# Design review: a nanobody against ferrous iron transport protein A

Target, ferrous iron transport protein A from Microthrixaceae: MAPRIITPADEARDIVKNDVVELIEDLPGIPAGTLGKVMMVTGFTWVRFNVLFTNGVNIGQIDRAKLRLLTKDEAKAARKAVRAA

Starting nanobody, numbered sequentially along the chain: QVQLVESGGGLVQPGGSLRLSCAASGFSLSGEYVEEVGWFRQAPGQGLEAVAAINGDGGTIYYADSVKGRFTISRDNSKNTLYLQMNSLRAEDTAVYYCAAIVQNLLIPHYFDEYWGQGTLVTVSS

Computed backbone of the complex, before any changes:
């Protein structure tokens, strides 16, 4: 990974690989509210995310603005719910 | 083998101009596989700063606020070269300037490779 880069996308770097996120707007075949796990974070100036959603679909190139980072408590609950399903 | 080679750095007086070049080999700068290509700089004792970049999404261009109106990023596809035209240079523009690219990995879906040049020093001083 390159050294940390000061860009307007610095706020987007609060999400890292393996974080649990919620989609906050619809994508083709994936409604808003669907949870997923961040598989990759890419970009210097524009940070984009590759997310594996709970419906089994892996989508790349997702902008930070379309994702909500779950809190640690929310993520624990989400992982427990997925295992129970 | 992918390579990025910067050139055109040097000493220049405030108010002067300089054009940086970044020659790419091993991939096409305007190819479908390029996610981002741009210029990044590091002043002494500072972190890296994005100066100007071209997005692979149809060519959206970013400029740092500190350089808007003074710097212009461009590329020449026939020479596979990225440029940074720097006008109205200021002392605070003194830095090592790097060319960098993010290119889709053709073997691993959704994965990207990061490439960096060696850097070229720009010094703006009276």
């Amino acid at each position: 990974m390159a050294p940390r880069i000061i860009t307007p996308a610095d706020e987007a770097r609060d999400i890292v690989k393996n974080d649990v996120v919620e989609l906050i707007e619809d994508l083709p075949g994936i409604p808003a509210g669907t949870l997923g796990k961040v598989m990759m974070v890419t970009g210097f100036t524009w940070v984009r995310f590759n997310v594996l959603f709970t419906n089994g679909v892996n989508i790349g190139q997702i902008d930070r603005a379309k994702l909500r980072l779950l809190t640690k408590d929310e993520a624990k609950a989400a992982r427990k719910a997925v295992r129970a399903a | 083998q992918v390579q990025l080679v910067e050139s055109g750095g040097g000493l220049v007086q405030p108010g002067g101009s300089l054009r940086l070049s970044c020659a790419a080999s091993g991939f096409s700068l305007s190819g479908e596989y390029v996610e981002e290509v741009g210029w990044f700089r590091q002043a002494p004792g500072q972190g890296l700063e994005a100066v100007a970049a071209i997005n692979g999404d149809g060519g959206t261009i970013y400029y740092a606020d500190s350089v808007k109106g003074r710097f212009t990023i461009s590329r020449d596809n026939s020479k596979n070269t990225l440029y940074l035209q720097m006008n109205s240079l200021r002392a605070e523009d003194t830095a090592v300037y790097y060319c960098a690219a993010i290119v889709q990995n053709l073997l691993i879906p959704h994965y990207f490779d990061e490439y960096w040049g060696q850097g070229t020093l720009v010094t703006v001083s009276s």

All structures and binding outcomes here came from computational prediction, and none was measured.

## 1. Positions 36, 53, 102 and 111

Computed for tyrosine in place of the nanobody's Glu36, methionine in place of Ala53, leucine in place of Ile102 and asparagine in place of Tyr111: weaker binding. In the starting design, Glu36 hydrogen-bonded to the target backbone at Phe44 and Thr45. Ala53 and Ile102 rested against the same target loop, and Tyr111 against target Met40. The variant had no reliable bound model, so no single swap could be blamed. The starting design remained the parent.

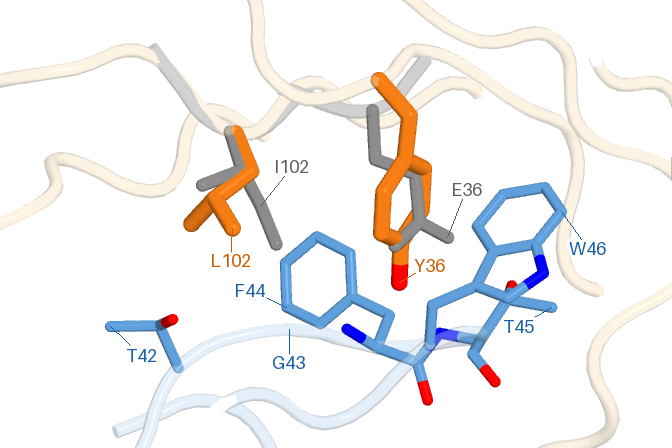
Tyrosine in place of Glu36 and leucine in place of Ile102, overlaid on the parent's pose by target Thr42 to Trp46, with old side chains gray, new ones orange and target residues blue. Dashes in these pictures mark polar contacts in a single prediction; a bond that most other predictions lack is treated as absent in the text.

## 2. Position 35

With aspartate in place of Glu35, predicted engagement of the target persisted about unchanged. The shorter acid kept the salt bridge to target Arg48 and the hydrogen bond to target Gln61. It also packed against Arg48, which gained a hydrogen bond from binder Asn55. Either acid apparently served, and the swap was not kept.

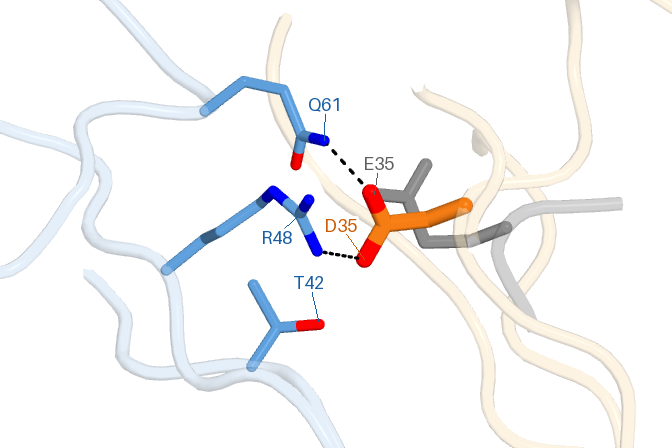
Aspartate in place of Glu35, beside target Thr42, Arg48 and Gln61.

## 3. Position 36

Aspartate in place of Glu36 appeared detrimental to predicted binding. Besides its bonds to the target backbone, the glutamate had hydrogen-bonded to target Thr45 and lain along Phe44 to Trp46. The variant could not be placed with confidence and was dropped. Since aspartate keeps the charge but is one methylene shorter, reach probably mattered here.

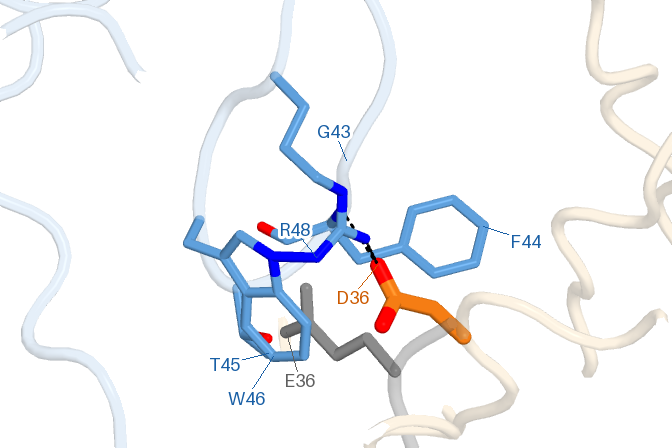
Aspartate in place of Glu36, beside target Gly43 to Trp46 and Arg48.

## 4. Position 110

Computed for phenylalanine in place of His110: essentially unaltered binding. This CDR3 histidine had only grazed target Asn50, Asn58 and Gly60, whereas phenylalanine settled against Asn50. The added packing brought no clear benefit, and the parent stayed.

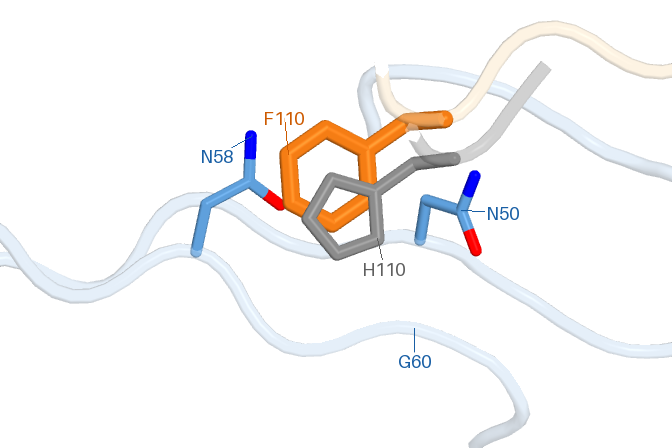
Phenylalanine in place of His110, near target Asn50, Asn58 and Gly60.

## 5. Positions 35, 57, 104 and 110

With aspartate in place of Glu35, phenylalanine in place of both Asp57 and His110, and leucine in place of Gln104, predicted engagement intensified. Positions 57 and 104 had made no lasting contact; now Phe57 lay against target Gln61, and Leu104 brushed target Met40, Thr42 and Gln61. Phe110 spread over target Met39, Met40, Asn50 and Asn58, while binder Tyr111 lost its packing on Met40. Asp35 kept the salt bridge to target Arg48, and both it and binder Asn55 gained hydrogen bonds to that residue.

More buried nonpolar surface was a plausible cause. The swaps at 35 and 110 had each been neutral alone, so the gain presumably involved the other two or the combination. This design became the parent.

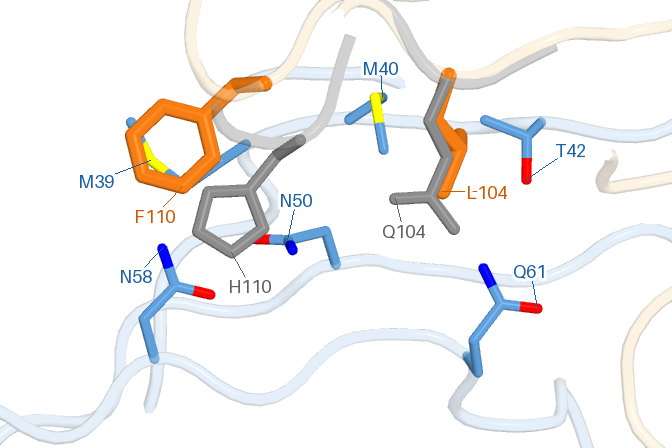
Phenylalanine in place of His110 and leucine in place of Gln104 near target Met39, Met40, Asn50 and Gln61, with the old binder overlaid on the new pose.

## 6. Positions 62, 100, 110 and 112

Glutamate in place of Tyr62, phenylalanine in place of Ala100, leucine in place of Phe110 and aspartate in place of Phe112 appeared severely detrimental to predicted binding. Tyr62 had covered target Pro8, Thr45 and Trp46, and the two phenylalanines had shared target Met40. No dependable pose emerged. Trading packed rings for acids may have been costly, as may crowding target Phe44 from position 100. The parent was retained.

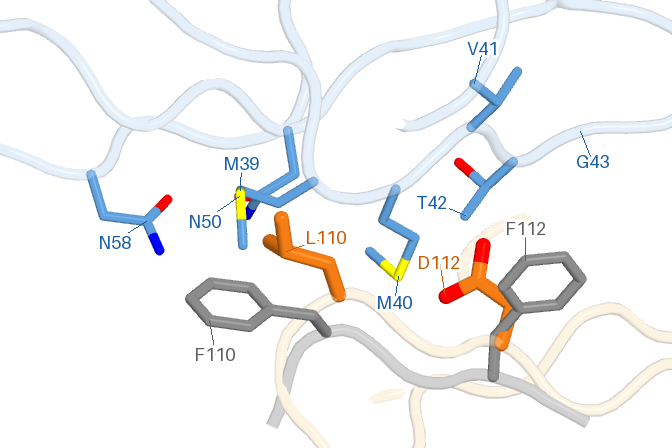
Leucine in place of Phe110 and aspartate in place of Phe112, overlaid on the parent's pose near target Met39 to Gly43.

## 7. Positions 36, 55, 57 and 110

Computed for histidine in place of Glu36, tryptophan in place of Asn55, glutamine in place of Phe57 and methionine in place of Phe110: much weaker binding. The swaps removed the acid that held the target loop, Asn55's bond to target Arg48, and two packed rings. The complex was too uncertain to interpret, although design 3 made the loss of Glu36 a likely contributor. Nothing was carried forward.

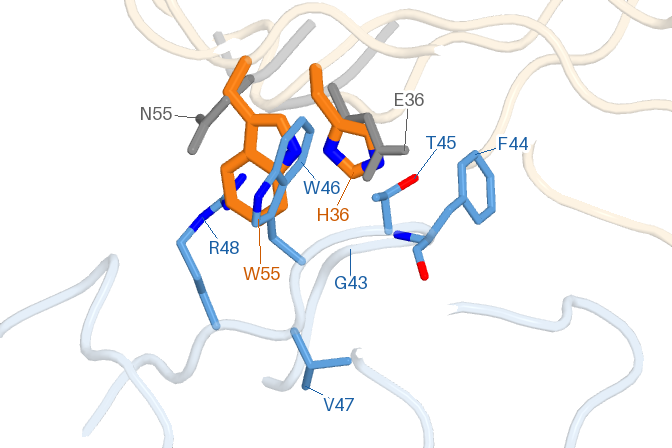
Histidine in place of Glu36 and tryptophan in place of Asn55, overlaid on the parent's pose by target Gly43 to Arg48.

## 8. Positions 36 and 112

With asparagine in place of Glu36 and arginine in place of Phe112, predicted engagement waned sharply. Asparagine lacked the length and charge of the loop-binding glutamate, and arginine put a charge where a ring had met target Met40 and Thr42. Either could have hurt. The design had no credible pose and was set aside.

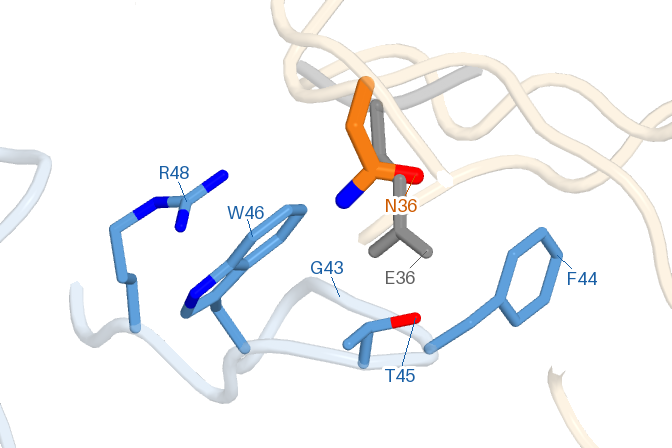
Asparagine in place of Glu36, overlaid on the parent's pose by target Phe44, Thr45 and Arg48.

## 9. Positions 110 and 112

Leucine in place of Phe110 and arginine in place of Phe112 appeared harmful to modelled binding. Leu110 still reached target Met39 and Asn50, but no longer Met40 or Asn58. Arg112 also gave up Met40, while it and binder Asp35 formed hydrogen bonds to target Thr42. The new polar contacts seemingly did not repay the lost aromatic packing, and the parent stood.

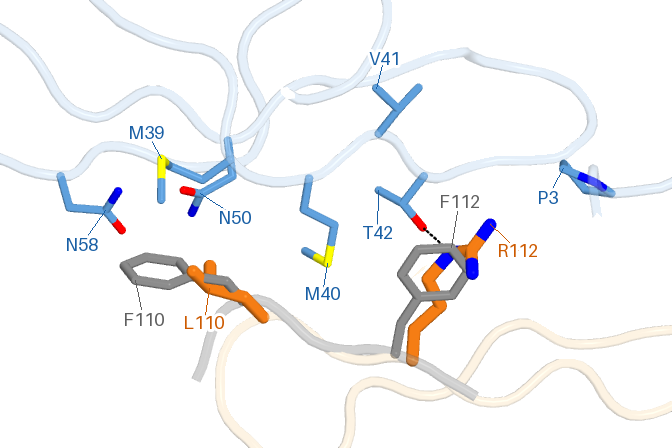
Leucine in place of Phe110 and arginine in place of Phe112, near target Met39 to Thr42, Asn50 and Asn58.

## 10. Positions 57, 61, 62 and 110

Computed for threonine in place of Phe57, valine in place of both Ile61 and Tyr62, and asparagine in place of Phe110: far weaker binding. Ile61 had only skimmed target Trp46, but the three rings had packed around target Gln61, Pro8 and Met39, respectively. Shrinking them together probably removed too much contact, though no trustworthy pose was available to show it. The swaps were discarded.

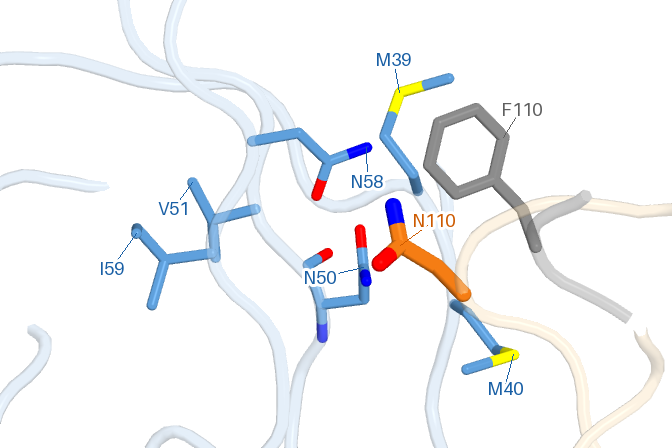
Asparagine in place of Phe110, overlaid on the parent's pose near target Met39, Met40, Asn50 and Asn58.

## 11. Positions 36 and 112

With histidine in place of Glu36 and methionine in place of Phe112, modelled engagement fell steeply. Methionine kept a nonpolar side chain at the position facing target Met40, but histidine was unlikely to reproduce the glutamate's hydrogen bonds to the target loop. The variant's placement was uncertain and the two effects could not be separated. The parent was unchanged.

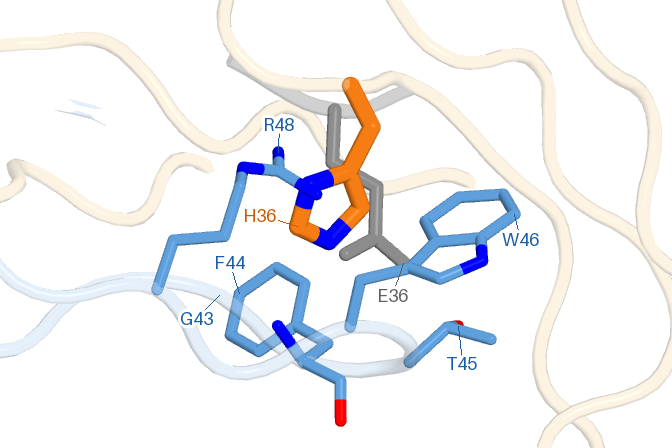
Histidine in place of Glu36, overlaid on the parent's pose by target Phe44, Thr45 and Trp46.

## 12. Positions 35 and 110

Asparagine in place of Asp35 and leucine in place of Phe110 appeared detrimental to predicted binding. The neutral amide lost the salt bridge to target Arg48. Leu110 made a backbone hydrogen bond to target Asn50 and touched Asn58, but left both target methionines. New packing by binder Tyr111 on target Met40 and Phe112 on target Gln61 did not compensate. Lost charge, the lost ring or both may have been responsible, and neither swap was kept.

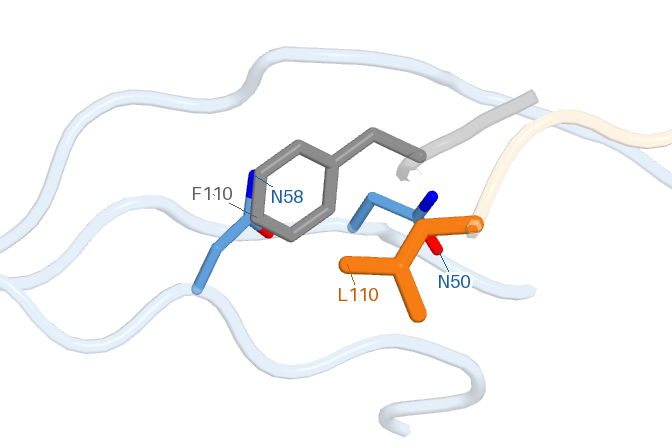
Leucine in place of Phe110 near target Asn50 and Asn58, with the old binder overlaid on the new pose.

## 13. Positions 62 and 111

Computed for threonine in place of Tyr62 and methionine in place of Tyr111: much weaker binding. Tyr111 had made only glancing contact with target Met40, whereas Tyr62 had packed against target Pro8, Thr45 and Trp46. That made position 62 the likelier cause, although the swaps were not isolated and no reliable complex was obtained. The parent was retained.

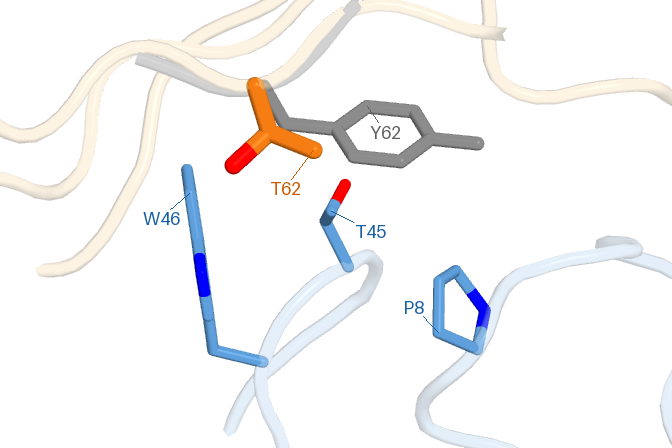
Threonine in place of Tyr62, overlaid on the parent's pose by target Pro8, Thr45 and Trp46.

## 14. Position 55

With isoleucine in place of Asn55, predicted engagement intensified. The asparagine had touched target Trp46 and hydrogen-bonded to target Arg48; isoleucine packed against both. A branched hydrocarbon plausibly suited the indole ring and the arginine's aliphatic stem better than an amide did.

Nearby contacts shifted too. Binder Asp35 exchanged its backbone hydrogen bond to Arg48 for bonds to target Thr42 and the Gly43 backbone, while binder Glu36 and Ala53 lost some packing on the loop. This design became the parent.

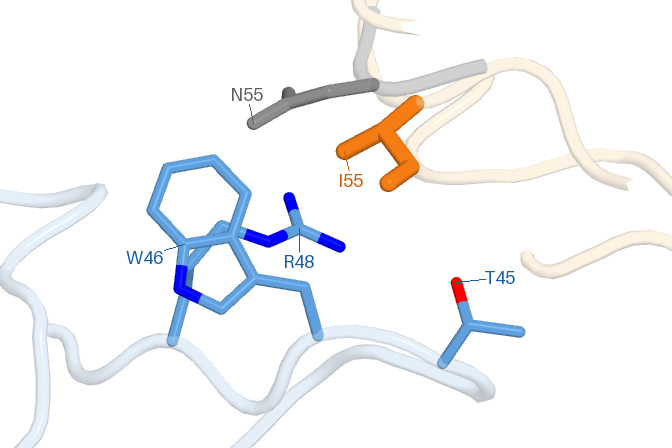
Isoleucine in place of Asn55, beside target Thr45, Trp46 and Arg48.

## 15. Positions 36, 102, 104 and 112

Serine in place of Glu36, leucine in place of Ile102, phenylalanine in place of Leu104 and tyrosine in place of Phe112 appeared strongly detrimental to predicted binding. In the parent, Glu36 both held the target loop and formed a salt bridge with target Arg48, a double role that a short, neutral serine was unlikely to fill. Ile102 had lain on target Gly43 and Phe44, and the other two on target Met40. Without a convincing pose, their share of the loss was unknown. The design was dropped.

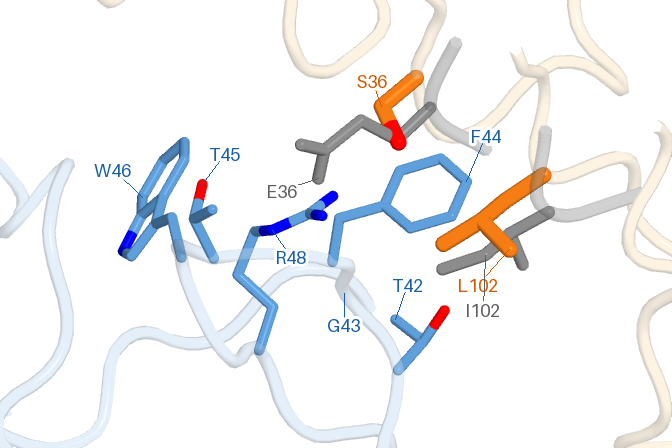
Serine in place of Glu36 and leucine in place of Ile102, beside target Thr42 to Trp46 and Arg48.

## 16. Positions 58 and 112

Computed for asparagine in place of Gly58 and tyrosine in place of Phe112: tighter binding. Tyr112 preserved the packing on target Met40 and Thr42 and added a hydrogen bond to the backbone of target Val41. Binder position 58 went from no stable contact to grazing target Trp46. Binder Phe57 gained packing on Trp46, and Asp35 lost its bond to target Gly43.

The tyrosine hydroxyl offered the simplest explanation, but an effect of the new asparagine on CDR2 could not be excluded. Both swaps passed into the new parent.

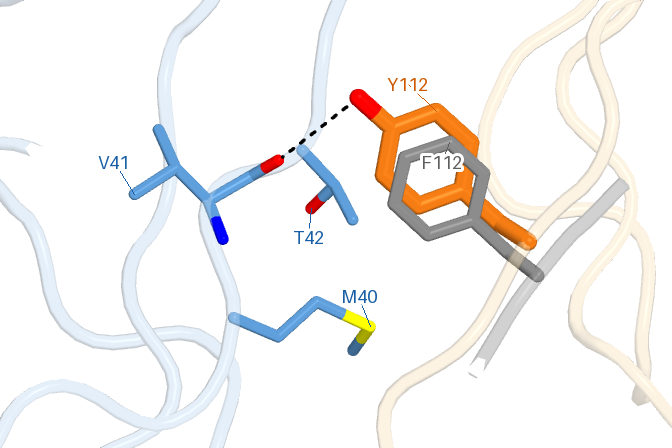
Tyrosine in place of Phe112, beside target Met40, Val41 and Thr42.

## 17. Positions 35, 100, 104 and 112

With serine in place of Asp35, glutamine in place of Ala100, glutamate in place of Leu104 and histidine in place of Tyr112, predicted engagement waned drastically. The design removed an acid paired with target Arg48 and put more polar groups at positions that had packed against target Phe44 and Met40. Any of these changes could have contributed. It yielded no dependable pose and was not kept.

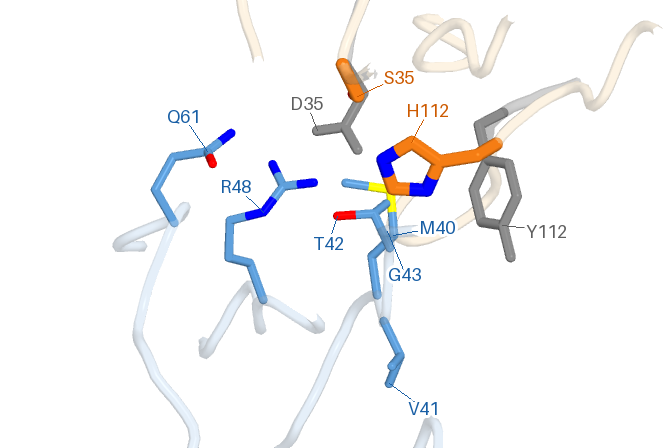
Histidine in place of Tyr112 and serine in place of Asp35, overlaid on the parent's pose near target Met40 to Gly43 and Arg48.

## 18. Positions 36, 57, 101 and 110

Leucine in place of Glu36, threonine in place of Phe57, isoleucine in place of Ala101 and glutamine in place of Phe110 appeared highly damaging to modelled binding. A leucine side chain could make none of Glu36's polar bonds, and the rings lying on target Trp46 and Met39 were also gone. Ala101 had hardly reached target Phe44. The uncertain complex left the causes unresolved, and the parent stayed.

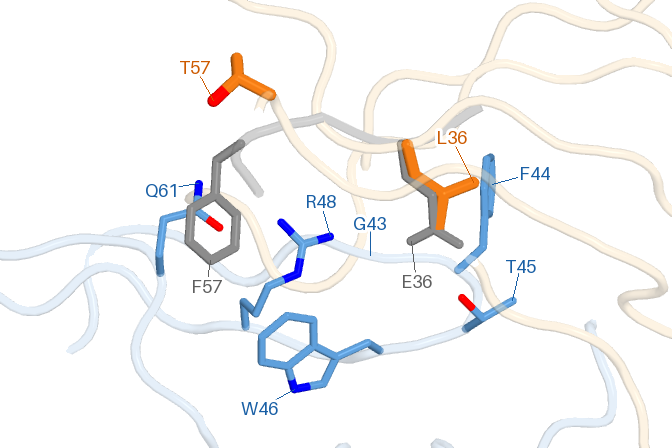
Leucine in place of Glu36 and threonine in place of Phe57, overlaid on the parent's pose by target Gly43 to Trp46, Arg48 and Gln61.

## 19. Position 111

Computed for serine in place of Tyr111: about the same binding. The tyrosine had only brushed target Lys17 and Met40, and serine still brushed Met40, so the ring seemed dispensable. The swap was not carried forward.

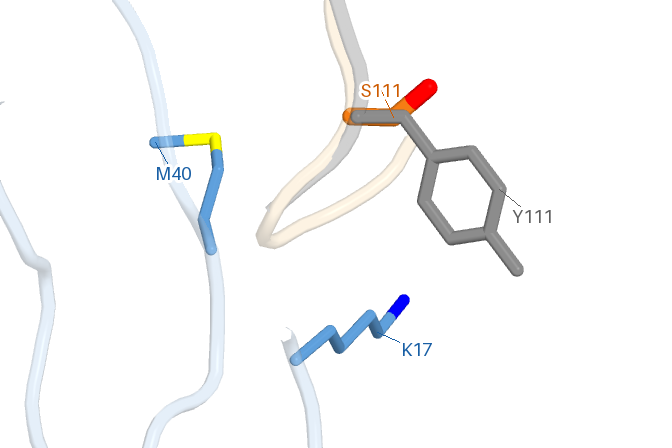
Serine in place of Tyr111, near target Lys17 and Met40.

## The resulting design

Design 16, which also carried the swaps from designs 5 and 14, was the best overall: QVQLVESGGGLVQPGGSLRLSCAASGFSLSGEYVDEVGWFRQAPGQGLEAVAAIIGFNGTIYYADSVKGRFTISRDNSKNTLYLQMNSLRAEDTAVYYCAAIVLNLLIPFYYDEYWGQGTLVTVSS

Its predicted binding was far better than that of the starting nanobody, and its interface was modelled with moderate confidence.

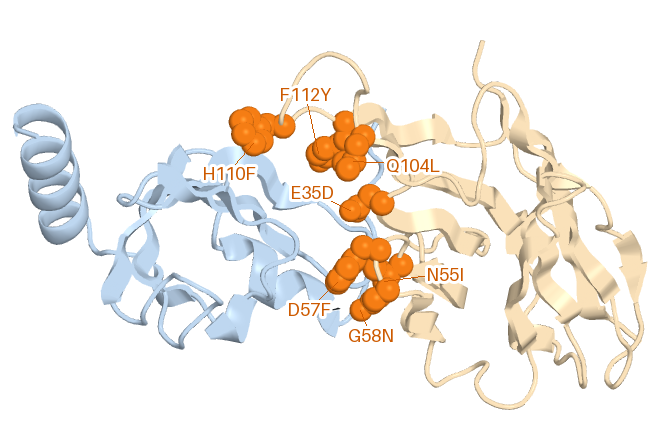
The final complex, with the target pale blue, the binder pale orange and side chains that differ from the start as orange spheres.

## What this target wants from a binder

The predictions favored two acids in CDR1. Glu36 bonded to the target loop at Phe44 and Thr45, and every design that replaced it fared worse, even with aspartate as the only swap. Position 35 accepted either acid opposite target Arg48.

Around these, the predictions favored hydrophobic and aromatic side chains. In CDR2, these were isoleucine at 55 against target Trp46 and Arg48, phenylalanine at 57 against target Trp46 and Gln61, and tyrosine at 62 against target Pro8 and Thr45. In CDR3, Leu104, Phe110 and Tyr112 covered the target strand around Met39 and Met40, with Tyr112 also bonding to its backbone. Only Ile55 improved predicted binding as a lone swap.

Binder Phe40, Ala100, Ile102, Glu114 and Trp116 surrounded target Phe44, and binder Leu48 paired with the backbone of target Ile6, though none was varied alone. Binder position 111 tolerated a small polar residue.

The predictions argued against replacing Glu36 and, on the evidence of combined swaps, against neutralizing position 35 or trading the rings at 62, 110 and 112 for smaller or charged side chains.